Recognition of a Moraxella DUF11 protein by a designed nanobody

The starting design is a 113-residue nanobody modelled against a DUF11 domain-containing protein from Moraxella.

Target sequence: MTVSPPQTPQQGSSAGIWSVVNAFIVQNINGQETLTPINADTTVKSGDTLEYQGLFTNNSPERVRSMEVTLSIADGLVLVGGIHPKFPHATIDGSRFTRSPIRANIGGQVQELPLSDYKALRWTLEDIGIGGTSVVKYRARLK

Starting nanobody: DVQLVESGGGLVQPGGSLRLSCAASESISGWLTMAWYRQGPGEQRELVAVIILGLLTFYADSVKGRFTISRDNAKNMVYLLMSNLRPEDTAVYYCNRKDDEPWGQGTQVTVSS

A model of the two together, with the target as the first chain:
């Protein structure tokens, strides 16, 4: 049983790399986080914070030395943090990826762009052994 | 207002593969849900695959492990990659924003045994 990867190019997809995206509703109760899995029947409300987890499993007969994975952030969602691994490349225009945090020179001053401008995150995953799974994560708020 | 045009169907042998395409007439980047349905001869239309909240995918039990839904927001496209096709997959396939009117013409997939 497999779940399709997100809208991203992936090396070795379906043939040797198995990917799935799971998401969770993040709730803070008295300082304690609870992650509730989202399934087909779950209702998510405007303002809820979601944690997305991309899982990439090397289901080929050989070690994977390097692969790029990209998770998009839909326009109905706002990236708020929880990014792991840290410092992925990111895009604000959907095509040009730059190492995060993204900074731009605006009016002669270098500014860090807000996470709300980010449209996708891209990680380079290295050294994925046979049968190994690597995980990437981010958190977004539903508008 | 919004038009969704399905393509990529055809005649294929059992065990074969096809990739269906769904072209949208406007930007789909704000659409959190897109789905593929199918309708066989004399049957009700059934949900085959759905992508919700931008990235989460779910499948009918009959196609799990064989079909893959994906989307490309930059191209305003939704795809259904079908592999290891079986005669019972023969149907007209439709894409939609999850059971939303109106429906397109669909694309015929025929798996001959």

The nanobody sits mainly on its second binding loop, CDR2. Its Leu53, Leu55 and Leu56 cover a largely nonpolar patch that includes target Val21, Ile38 and Tyr52, while its Phe58 rests against target Asn39 and Ala40. In CDR1, Ser29 hydrogen-bonds to target Asp75. Numbering is sequential along each chain, and all mutations are in the binder. Every structure and effect described comes from computational prediction, not measurement.

1. The predicted verdict on Ser29Ala + Leu55Asp + Thr57Pro is reduced binding. Ala29 loses the hydrogen bonds to target Asp75, Asp55 gives up leucine's packing against target Pro6, Val21, Tyr52 and Tyr138, and the pose shifts. Position 57 makes no lasting contact before or after. Either loss could be responsible.

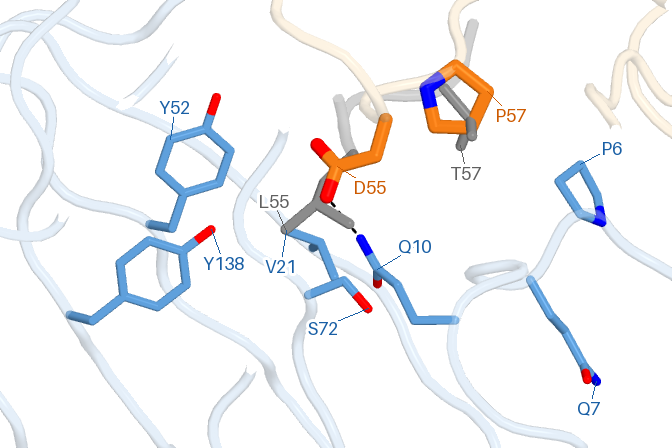
Leu55Asp + Thr57Pro near target Pro6, Val21 and Tyr52, with old side chains gray, new ones orange and target residues blue. The close-ups each come from a single predicted structure, whose polar contacts are dashed; only those that persist from model to model count as bonds in the text.

2. Judged against the best design so far, still the starting one, the Leu55Arg variant's predicted hold is far looser. No reliable pose emerges. A long, charged side chain probably suits the nonpolar surface around target Val21 and Tyr52 poorly.

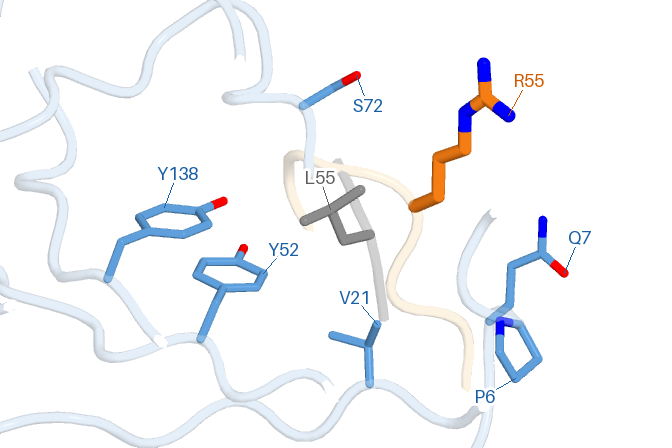
Leu55Arg beside target Pro6, Val21, Tyr52 and Tyr138.

3. What Ser29Tyr + Leu32Ile + Leu56Phe does to predicted binding is weaken it greatly. Leu56 had fitted among target Val21, Asn22, Ala23, Ile38 and Tyr52, whereas Leu32 in CDR1 only grazed the target. The new rings may be too bulky, but the model offers no dependable pose to check.

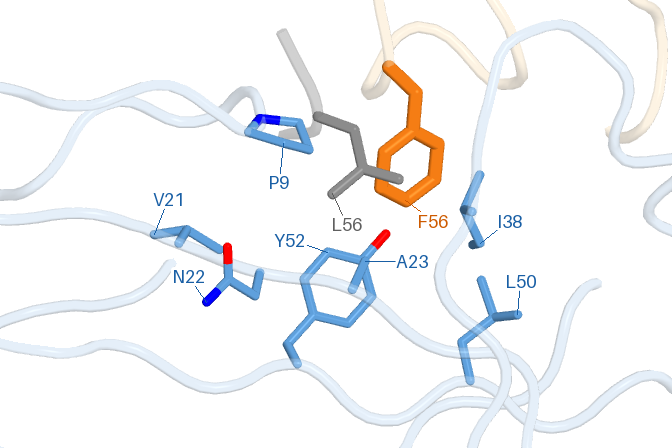
Leu56Phe among target Val21, Ala23, Ile38 and Tyr52.

4. If the binder takes on Ser29Asn + Leu32Phe, its engagement will likely be severely impaired. Both CDR1 side chains grow near the target loop carrying Asp75, and the placement becomes uncertain. Crowding may disturb the hydrogen bonds that Ser29 made there.

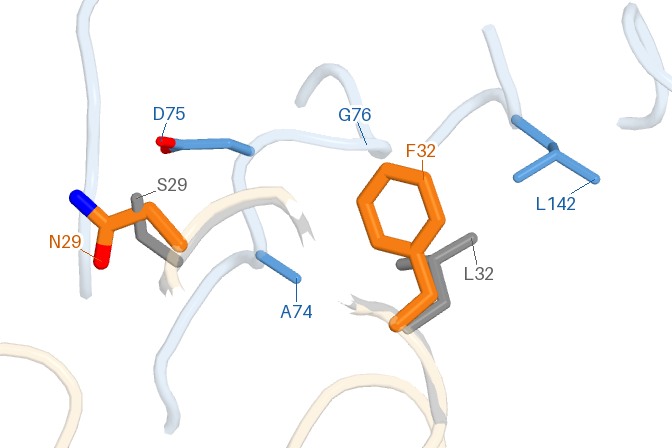
Ser29Asn + Leu32Phe, laid onto the earlier design's pose, near target Ala74, Asp75 and Leu142.

5. The computed verdict on Ser29Ala + Leu55Gly + Asp100Arg is reduced binding. No clear pose results. The variant removes serine's hydroxyl near target Asp75 and the entire leucine side chain that lay on target Tyr52, either of which could be costly. Asp100, in CDR3, had no stable contact to lose.

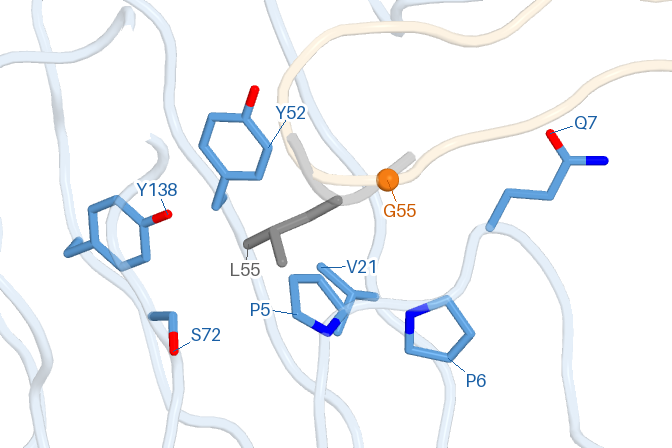
Leu55Gly near target Pro6, Val21, Tyr52 and Tyr138.

6. Compared with the starting design, the Leu53Glu variant's modelled grip is much looser. Leu53 had lain against target Ile38, with a backbone hydrogen bond to target Tyr52. The variant finds no convincing pose, plausibly because a carboxylate is costly to strip of water against a nonpolar surface.

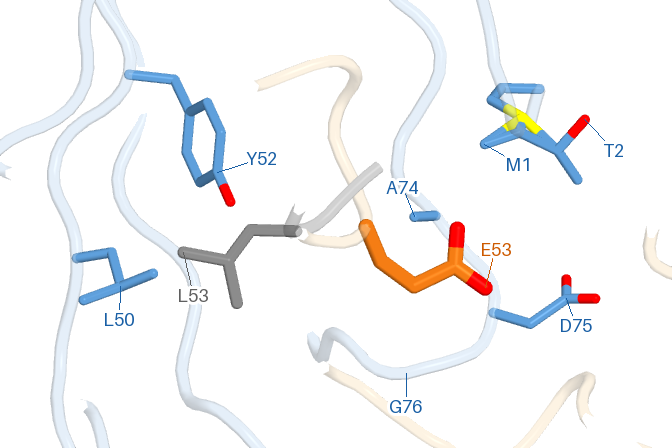
Leu53Glu near target Leu50, Tyr52 and Asp75.

7. What Thr57Lys does to predicted binding is strengthen it. Threonine made no lasting contact, whereas lysine lies against target Pro6, presumably using its long hydrocarbon stem. The pose shifts and binder Leu56 leaves target Tyr52, so the gain may reflect reseating as well. Lys57 is carried forward.

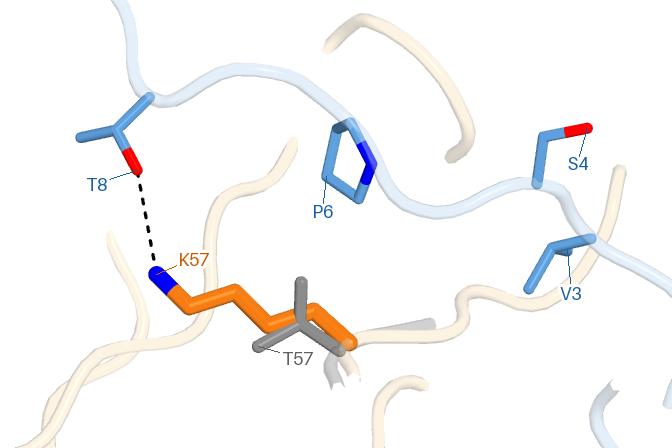
Thr57Lys beside target Val3, Ser4 and Pro6.

8. With Gly54Glu added to the Lys57 design, engagement is expected to be sharply impaired. Gly54 had no persistent contact and the variant has no trustworthy pose, so contacts do not explain the result. Between two leucines, this CDR2 position may depend on glycine's small size or flexibility.

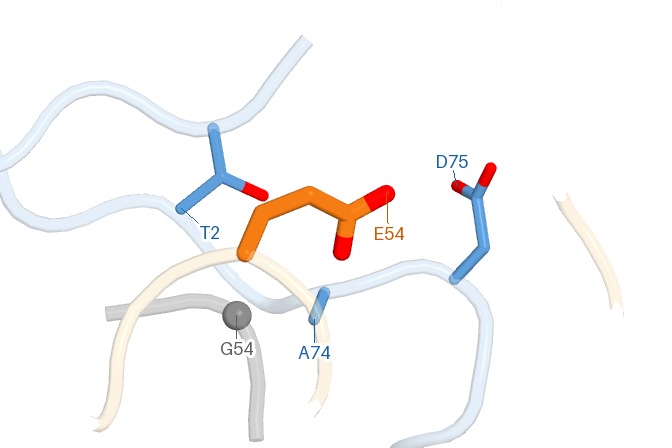
Gly54Glu near target Thr2, Ala74 and Asp75.

9. For Leu32Ile + Leu53Ser + Leu55Ala, the predicted verdict is greatly reduced binding. In the best design so far, Leu32 meets target Gly76 and Leu77, Leu53 meets target Ile38 and Leu50, and Leu55 meets target Val21, Tyr52 and Leu71. The variant's pose is unresolved, perhaps because shortening both CDR2 leucines removes too much packing surface.

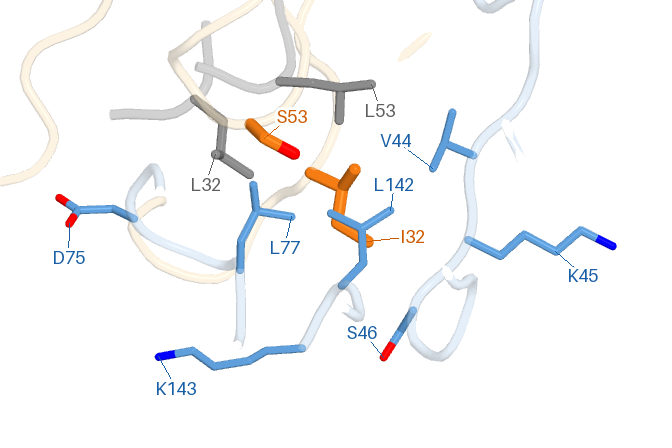
Leu32Ile + Leu53Ser near target Val44, Leu77 and Leu142.

10. Judged against the best design so far, the Leu53Phe + Gly54Glu + Leu55Asn variant's computed hold is firmer. Phe53 settles on a hydrophobic cluster of target Leu50, Ala74, Leu77 and Leu142. Glu54 hydrogen-bonds to the backbone of target Asp75, despite their like charges, and Asn55 hydrogen-bonds to target Tyr52. Binder Leu56 trades target Val21 and Asn22 for Tyr52.

All three mutations are kept, and none can be credited separately. Gly54Glu was harmful alone, so its effect appears to depend on its neighbours.

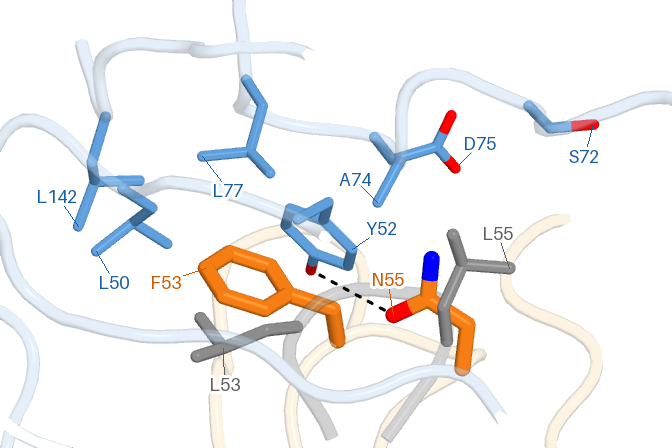
Leu53Phe + Leu55Asn with target Leu50, Tyr52, Leu77 and Leu142.

11. What Phe53Leu + Asn55Gly does to this new design's modelled binding is weaken it severely. The ring on the hydrophobic cluster and the amide at target Tyr52 both disappear, leaving no credible pose. This suggests that Glu54 is tolerated only with one or both of them.

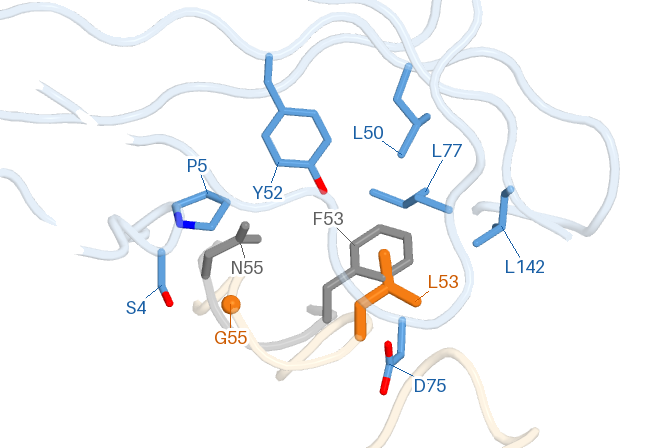
Phe53Leu + Asn55Gly near target Leu50, Tyr52 and Leu77.

12. If the binder takes on Tyr59Phe, its engagement will likely be roughly preserved. Tyr59 in CDR2 shared a backbone hydrogen bond with target Ser4 and leaned on target Pro6, while phenylalanine merely brushes that serine. Those contacts seem to contribute little. Tyr59 stays.

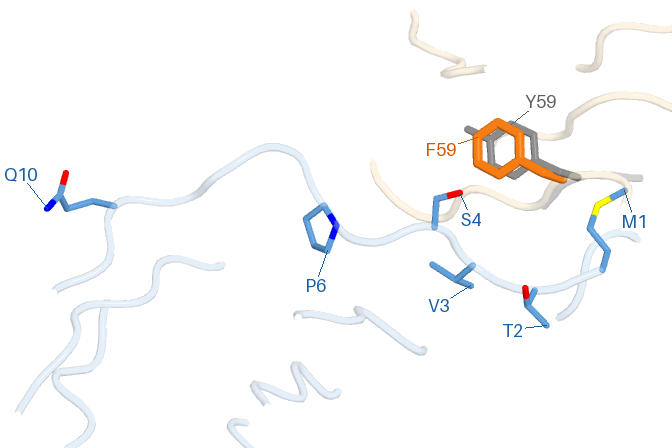
Tyr59Phe beside target Ser4 and Pro6.

13. The modelled verdict on Phe53Tyr + Tyr59Arg is much reduced binding. The binder can no longer be placed reliably. A hydroxyl at position 53 may be unwelcome among target Leu50, Leu77 and Leu142, although the new charge at position 59 could also be the cause.

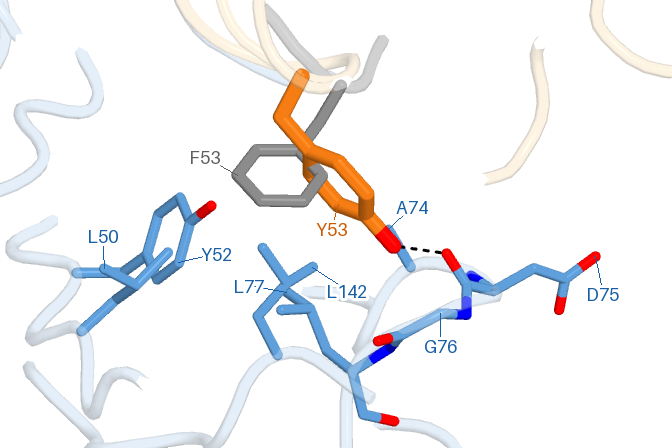
Phe53Tyr among target Leu50, Ala74, Leu77 and Leu142.

14. Beside the best design so far, the Phe58Tyr variant's predicted hold is looser. Phe58 lay between target Val3 to Pro5 and target Ile38 to Ala40. Tyrosine adds a hydrogen bond to the backbone of target Ile38 and reaches target Pro6, but leaves target Val3 and Ser4. The new bond apparently fails to repay the altered packing.

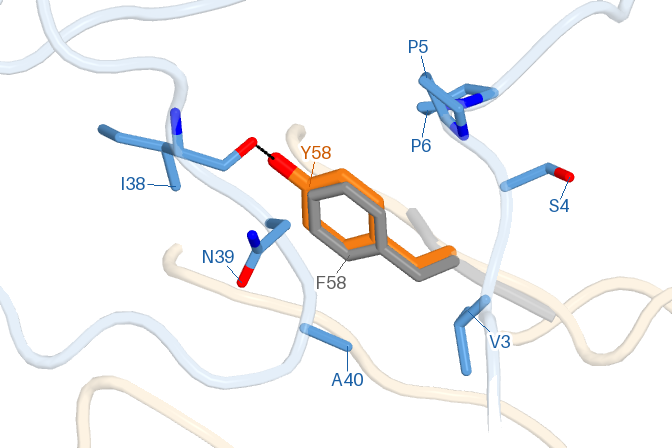
Phe58Tyr with target Val3, Pro6, Ile38 and Ala40.

15. What Phe58His does to computed binding is weaken it drastically. With a smaller, more polar ring, no well-defined pose survives. Together with the tyrosine result, this suggests that the site between target Val3 and Ile38 prefers a wholly nonpolar ring.

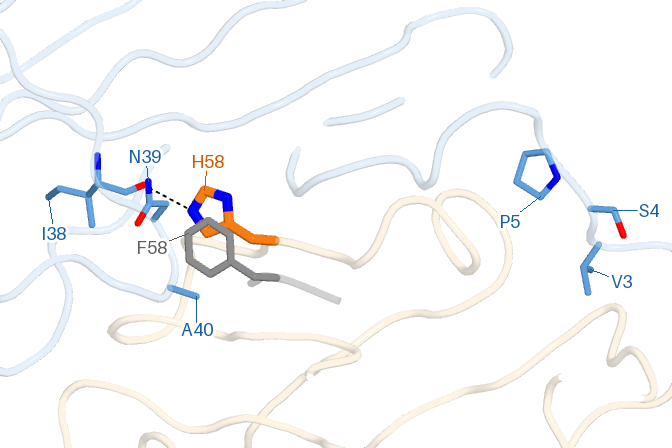
Phe58His near target Val3, Ile38 and Asn39.

16. If the binder takes on Leu32Pro + Asp100Lys, its engagement will likely be enhanced. Leu32 had rested on target Val44 and Leu142. Proline only skims them, and binder Phe53 now reaches target Val44. Position 100 makes no steady contact in either form. Proline may make room for the ring, or the charge reversal may act indirectly, but the two cannot be separated. Both are kept.

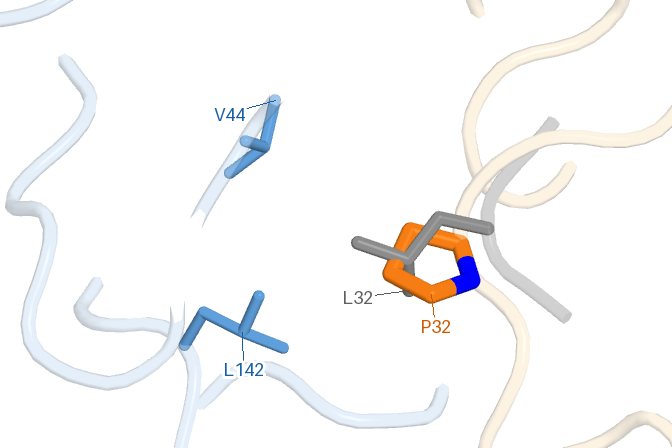
Leu32Pro beside target Val44 and Leu142.

The best design overall carries Leu32Pro + Leu53Phe + Gly54Glu + Leu55Asn + Thr57Lys + Asp100Lys. It is predicted to bind far better than the start, with a confidently modelled interface.

Final nanobody: DVQLVESGGGLVQPGGSLRLSCAASESISGWPTMAWYRQGPGEQRELVAVIIFENLKFYADSVKGRFTISRDNAKNMVYLLMSNLRPEDTAVYYCNRKDKEPWGQGTQVTVSS

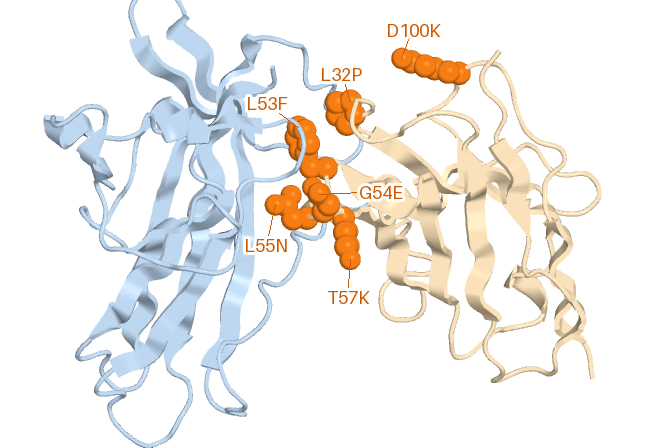
The whole final complex, with the target pale blue, the binder pale orange and side chains that differ from the start as orange spheres.

The predictions favor a binder whose CDR2 carries the interface on nonpolar side chains. These are phenylalanine at 53 against target Val44, Leu50, Ala74, Leu77 and Leu142, leucine at 56 against target Ala23, Ile38 and Tyr52, and phenylalanine at 58 between the target's N-terminus and its Ile38 to Ala40 loop.

Polar contacts surround this core. In the company of Phe53, binder Glu54 and Asn55 hydrogen-bond to target Asp75 and Tyr52, respectively. Framework Asp61 and Asn73 bond to target Thr2 and Asp75, and CDR3 Lys98 forms a salt bridge with target Asp41. Lys57 and the pair Pro32 and Lys100 are also favored, though none is a main contact in the final complex.

The predictions disfavor glutamate at 53, arginine at 55, more polar rings at 58, glutamate at 54 between the original leucines, and combinations that cut position 55 down to alanine or glycine.